Interviewer: How does the starting design, a 72-residue minibinder, sit on its target, a RelE/ParE family toxin of a type II toxin-antitoxin system from the Rhizobium/Agrobacterium group?

Target: MACTTSSKGQRRGSTPVRRPVAEYRLSNKAEDDLEDIFLFSLHAFGERQAIQYVDDLHRCLELLADNPRMGRRAAGFDTEVHRHEHQSHVIFYEIDDNGIFVITVIHKRRLVRITT

Starting design: SLSFAERIIFERMARKSGGLPPEQAAELARMMREVVENPGDKELKEKLLEAMRRYMGLSPREDELVKFLLSR

The predicted pose of the binder on its target:
């Protein structure tokens, strides 16, 4: 009972238990990032491709909300932040009770690694 | 239904409109409803965009997002 992800019902009782819908929330920064991603994609690749990219990103965020530990722990944060790569971007998020809280979404080429 | 792109733009504009005087917010809401009910009416969309510019003071970035939303 206690050890498997398929037995998560112990928090919600056993089956048949309707799971709470896991959701993602966006910080103000993450909202701005998604809008920026959309506008860049619109100008670079056109309307159809821009809409599809952010729809795919939305689906990725939903998947992360359902499986919060899919992302790797991100270094360099004072809190427990995870990161997950999706196509050309990296999603940085925290895990909360109902899913995830998205901190920022950054293009891979804009990431700066601090070398020591 | 709305694409994710349309939804994020709509939600941003809804939040921005929350700071408006009640009369202006109500007028925008009415105009938005008319656009939704008459999606092929370009004149309604142009009137809504102009009202949003006048009442909310759209930045160039916001103006571009709203133009996309209304072109649908």
């Amino acid at each position: 009972m206690a050890c498997t992800t398929s037995s998560k019902g112990q928090r919600r009782g056993s089956t048949p238990v309707r799971r709470p819908v896991a959701e993602y929330r966006l910080s103000n920064k993450a909202e701005d990032d998604l809008e920026d991603i959309f506008l860049f994609s619109l100008h670079a690749f056109g309307e159809r491709q821009a809409i599809q990219y952010v729809d795919d990103l939305h689906r990725c965020l939903e998947l992360l909300a359902d499986n919060p530990r899919m992302g790797r722990r991100a270094a360099g944060f004072d809190t427990e932040v995870h990161r997950h790569e999706h196509q050309s971007h990296v999603i940085f998020y925290e895990i909360d009770d109902n899913g995830i809280f998205v901190i920022t979404v950054i293009h891979k080429r804009r990431l700066v690694r601090i070398t020591t | 239904s709305l694409s994710f792109a349309e939804r994020i733009i709509f939600e941003r504009m809804a939040r921005k409109s929350g700071g408006l005087p009640p009369e202006q917010a109500a007028e925008l809401a009415r105009m938005m409803r008319e656009v939704v009910e008459n999606p092929g009416d370009k004149e309604l969309k142009e009137k809504l965009l102009e009202a949003m510019r006048r009442y909310m003071g759209l930045s160039p970035r916001e103006d571009e997002l709203v133009k996309f939303l209304l072109s649908r």

Designer: Every structure and binding outcome here is predicted, not measured. Binder helix 1 lays F4, A5 and I8 against a patch including target L34, F38 and V54, while helix 4 sets E64, L65 and F68 against target L39, F38 and I51. Binder R12, R15, R61 and R72 pair with acidic target residues.

Interviewer: How would binding shift with F4D?

Designer: It would probably weaken sharply. Aspartate keeps the backbone hydrogen bond to target D55 but loses the ring's contacts with L34 and V54, and puts a negative charge beside D55. Lost burial and repulsion likely both contribute.

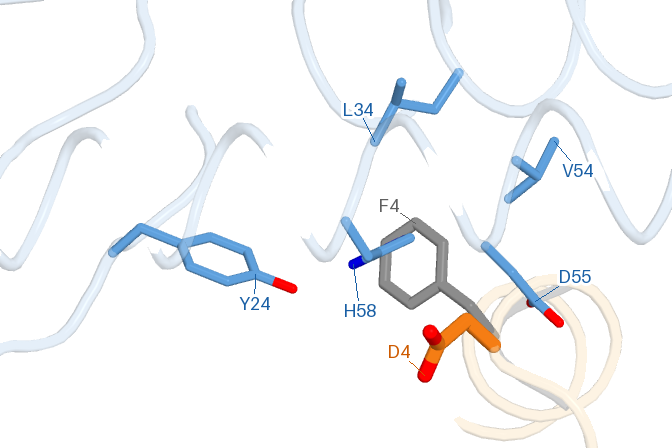
F4D near target L34, V54, D55 and H58, with the old side chain gray, the new one orange and target residues blue. The close-ups each come from a single predicted structure, whose polar contacts are dashed; a bond that most other predictions lack is treated as absent in the text.

Interviewer: Does E64D reduce the binder's hold?

Designer: Yes, the predicted hold is greatly reduced. Glutamate lies against target L39 and hydrogen-bonds to H43. Aspartate may be too short for this, but the candidate cannot be placed reliably, so that is conjecture.

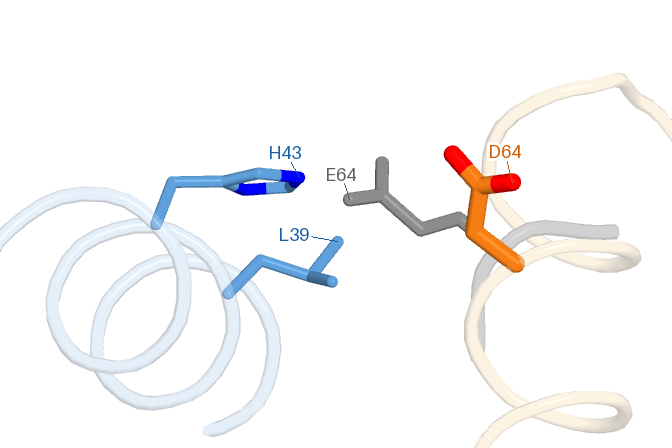
E64D with target L39 and H43.

Interviewer: Can you tell me whether R12K damages the interface?

Designer: Yes, predicted binding suffers. Lysine keeps the salt bridges to target D32 and E35, so the contacts don't explain the loss. Arginine's broader charged group may span them better.

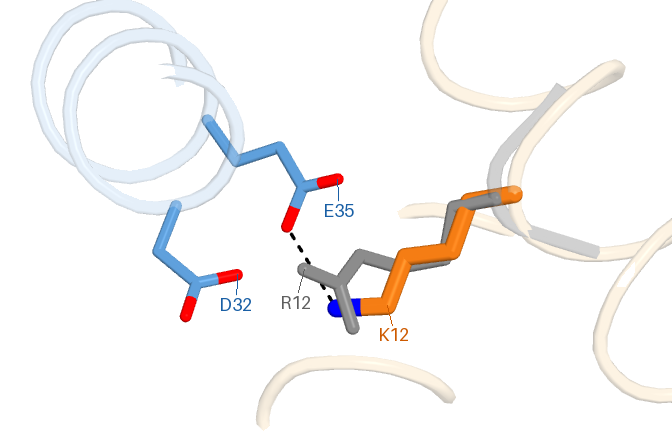
R12K with target D32 and E35.

Interviewer: What would E64M do to binding?

Designer: It is expected to weaken it. Methionine still touches target L39 but drops the hydrogen bond to H43, and binder I8 loses target E35. Position 64 seems to need a polar tip as well as reach.

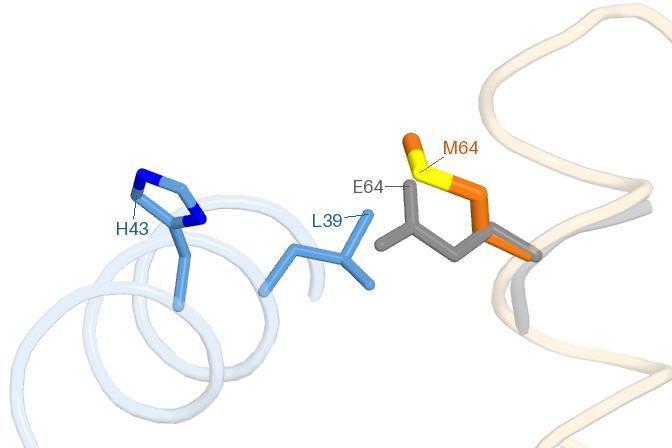
E64M with target L39 and H43.

Interviewer: Does R61K loosen the hold?

Designer: No, the modelled hold becomes firmer, making this the running best. Lysine retains the hydrogen bond to target D32's backbone and the salt bridges to E35 and D36. It also pairs with D32's charge and rests against E35, suggesting a better fit to this acidic cluster.

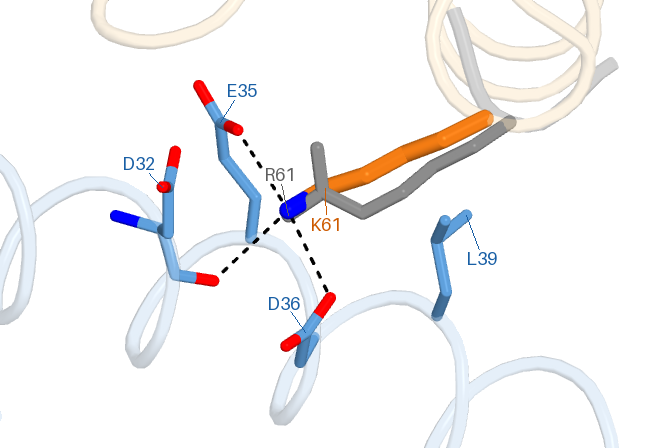
R61K with target D32, E35, D36 and L39.

Interviewer: Does adding A5I harm the interface?

Designer: No, it benefits predicted binding and is carried forward. Alanine reaches only target F38, whereas isoleucine also meets E35 and V54, apparently filling spare room. Binder R12 gains a salt bridge to target E31, and binder L65 now touches target F38.

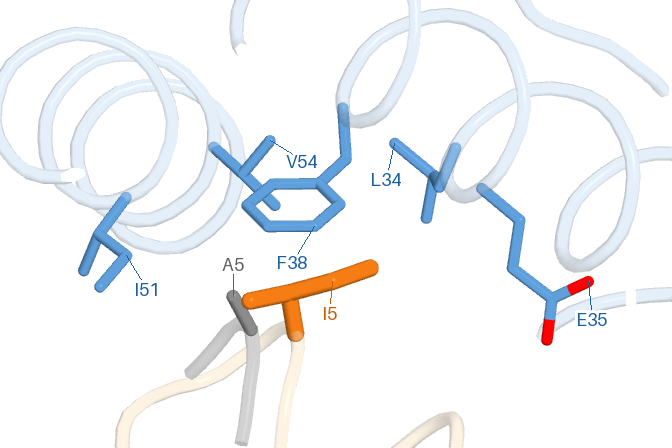
A5I with target E35, F38 and V54.

Interviewer: How would binding change with I5V?

Designer: It would likely weaken, by prediction, so I5 stays. Valine, one carbon smaller, touches only target F38, and the new contacts of binder R12 and L65 disappear. Branching alone seems insufficient without isoleucine's reach.

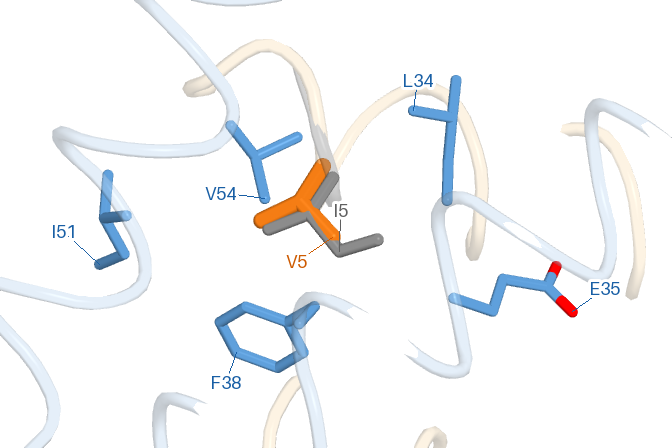
I5V with target E35, F38 and V54.

Interviewer: Does S3I+R7E+I8T+K61R reduce the hold?

Designer: Yes, the computed hold falls steeply. T8 hydrogen-bonds to target E35 but gives up nonpolar contact with L34. R61 lacks lysine's bond to target D32's backbone and its salt bridge to E35. Binder I3 and E7 make no lasting contact. The blame cannot be assigned to one substitution.

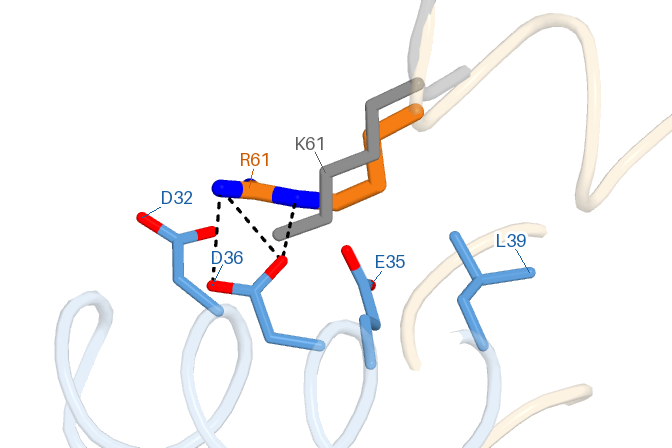
K61R with target D32, E35, D36 and L39.

Interviewer: Can you say whether K47R damages the interface?

Designer: Predicted binding holds about level, and the running best stays. Neither side chain at this helix 3 position engages the target steadily.

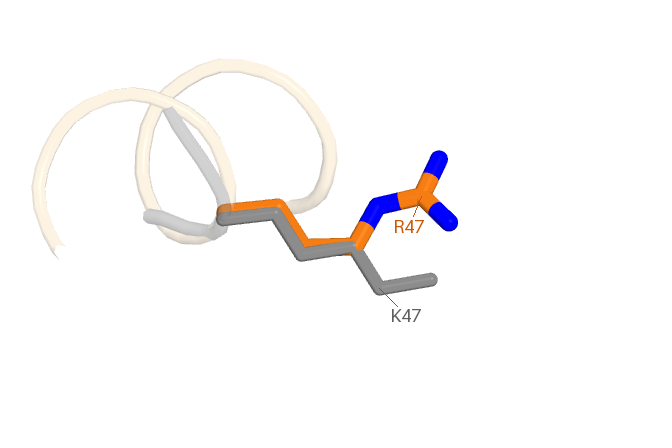
K47R, with no target residue close enough to draw.

Interviewer: How would binding respond to R7K+R12Y+R15E+E64K?

Designer: It is predicted to weaken greatly, and no dependable bound arrangement emerges. In the running best, R12 and R15 pair with target acids and E64 bonds to target H43. Removing those positive charges and placing glutamate near target E31 plausibly hurts, though no substitution is isolated.

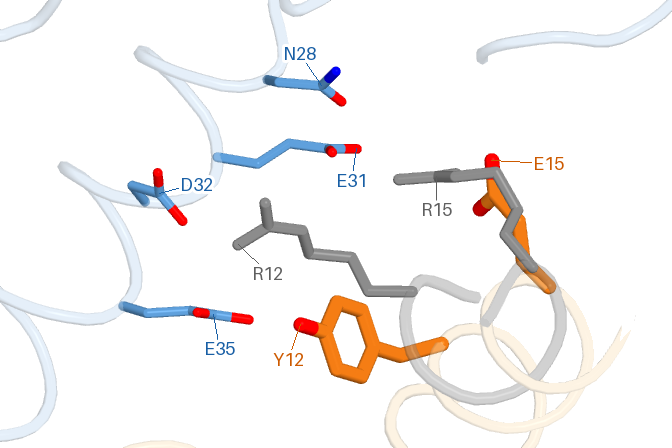
R12Y and R15E, laid onto the earlier design's pose, with target N28, E31, D32 and E35.

Interviewer: Does L70F weaken the hold?

Designer: No, the expected hold is essentially unaffected, and the substitution is not kept. Although on helix 4, neither residue makes sustained contact with the target.

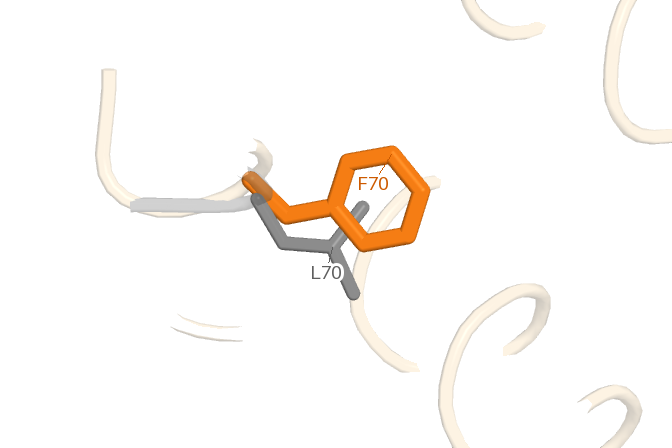
L70F, with no target residue near enough to show.

Interviewer: Does K61Y damage the interface?

Designer: Yes, modelled binding suffers badly. Tyrosine touches target L39 but forfeits the salt bridges to D32, E35 and D36, and binder R12 loses target E31. A neutral ring appears a poor substitute for charge here.

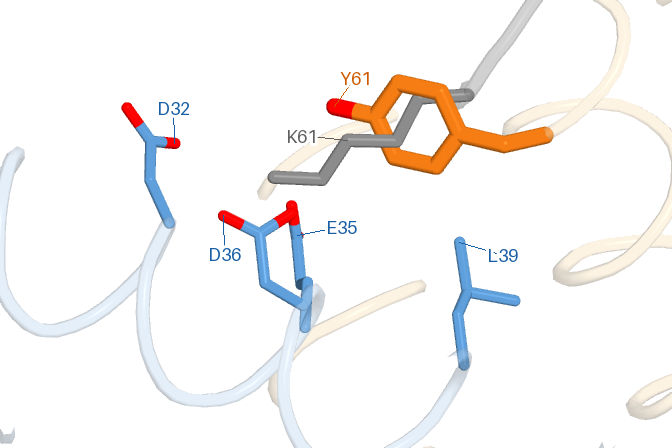
K61Y with target D32, E35, D36 and L39.

Interviewer: How would binding shift with I8L+S17A+L20G+L70F?

Designer: It is predicted to strengthen, and this candidate becomes the running best. L8 keeps target E31 and L34 but leaves E35, and binder F4 loses a contact with target Y24. The other substituted positions have no steady partner on the target. The contacts don't explain the gain, and only L70F has a result alone, roughly neutral.

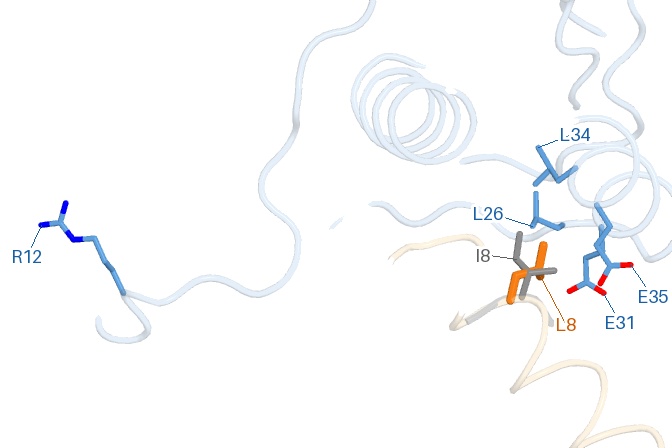
I8L with target L26, E31, L34 and E35.

Interviewer: Does F4A+I5V+L65V+R72V reduce the hold?

Designer: Yes, the predicted hold is much poorer. Every side chain shrinks: A4 loses target L34, V5 loses target E35, V65 loses target F38, and V72 loses the salt bridge to target E47. The damage may be cumulative, with I5V already unfavorable alone.

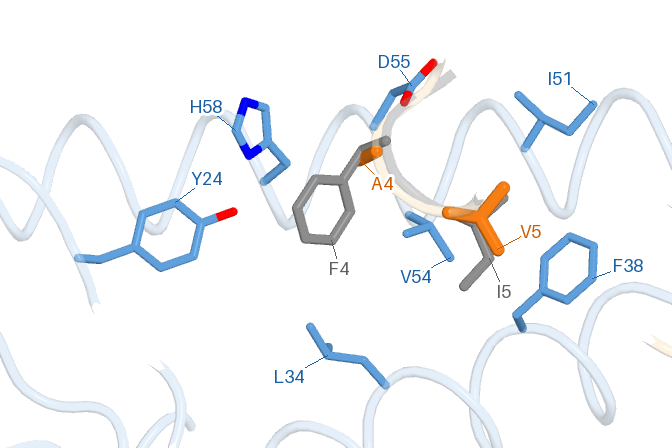
F4A and I5V with target L34, F38, V54 and H58.

Interviewer: Can you tell me whether R15Q hurts the interface?

Designer: Computed binding holds roughly steady, and R15 stays. Glutamine gives up the salt bridge to target E31, which may be dispensable because binder R12 also pairs with that residue.

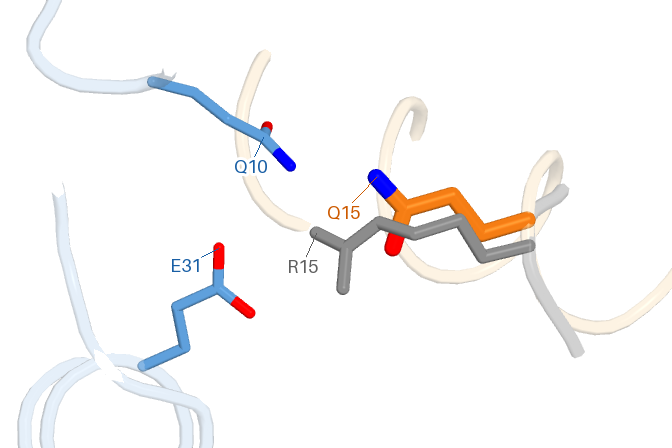
R15Q with target Q10 and E31.

Interviewer: What happens to binding with F4Q+R7D+R12H+F68W?

Designer: It is expected to weaken. Q4 hydrogen-bonds to target H58 but leaves L34 and V54. H12 has a hydrogen bond to target E35 in place of arginine's salt bridges. W68 keeps the old ring's contacts and adds a hydrogen bond to target E47, while binder D7 has no stable partner. Together, the new bonds seem not to repay the lost burial and charge pairing.

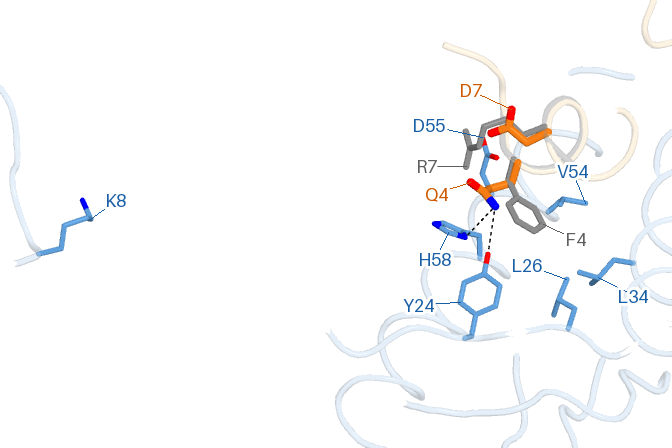
F4Q and R7D with target K8, L34, V54, D55 and H58.

Interviewer: Does R72H loosen the hold?

Designer: No, the modelled hold is about the same, and R72 stays. A hydrogen bond to target E47 replaces the salt bridge, which may suffice at the binder's tail.

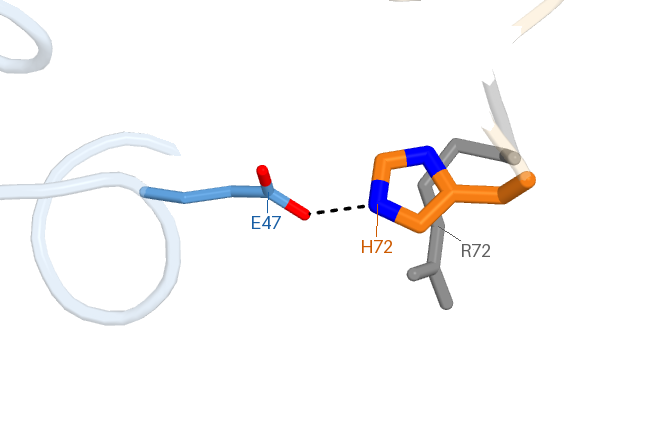
R72H with target E47.

Interviewer: Does V66A damage the interface?

Designer: No, predicted binding is little changed, so the running best stands. Neither residue contacts the target consistently. Binder R12 loses a hydrogen bond to target N28, apparently at little cost.

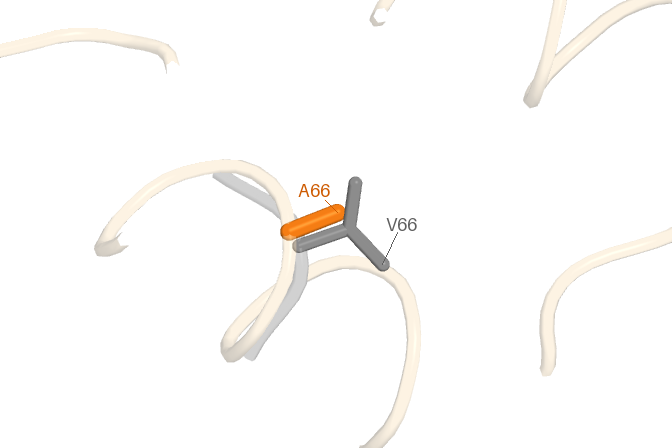
V66A, with no target residue within drawing range.

Interviewer: Which design is best overall?

Designer: The one carrying A5I+I8L+S17A+L20G+R61K+L70F. It is predicted to bind far better than the start, with a confidently modelled interface.

Final design: SLSFIERLIFERMARKAGGGPPEQAAELARMMREVVENPGDKELKEKLLEAMRRYMGLSPKEDELVKFLFSR

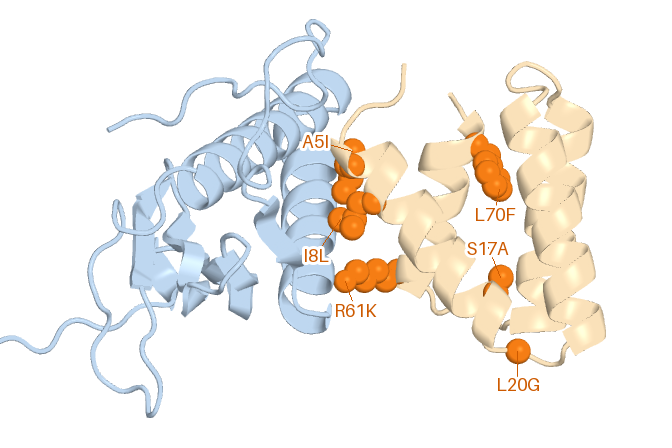
The whole final complex, with the target pale blue, the binder pale orange and side chains that differ from the start as orange spheres.

Interviewer: What does this target want from a binder?

Designer: The predictions favor substantial nonpolar side chains over target L34, F38, L39, I51 and V54. On binder helix 1, that means phenylalanine at 4, isoleucine rather than alanine or valine at 5, and leucine or isoleucine at 8. Binder L65 and F68 cover the rest, though positions 8, 65 and 68 change only in combinations.

For the target's acidic E31, D32, E35 and D36, they favor particular positive residues: arginine at binder position 12 and lysine at 61. At 64 they favor glutamate, which reaches target H43. Binder positions 15 and 72 tolerate the polar replacements tried, and 47, 66 and 70 seem to matter little.

They disfavor an acid beside target D55, smaller side chains on the nonpolar patch, loss of positive charge at binder 12 or 61, and a shorter or nonpolar side chain at 64.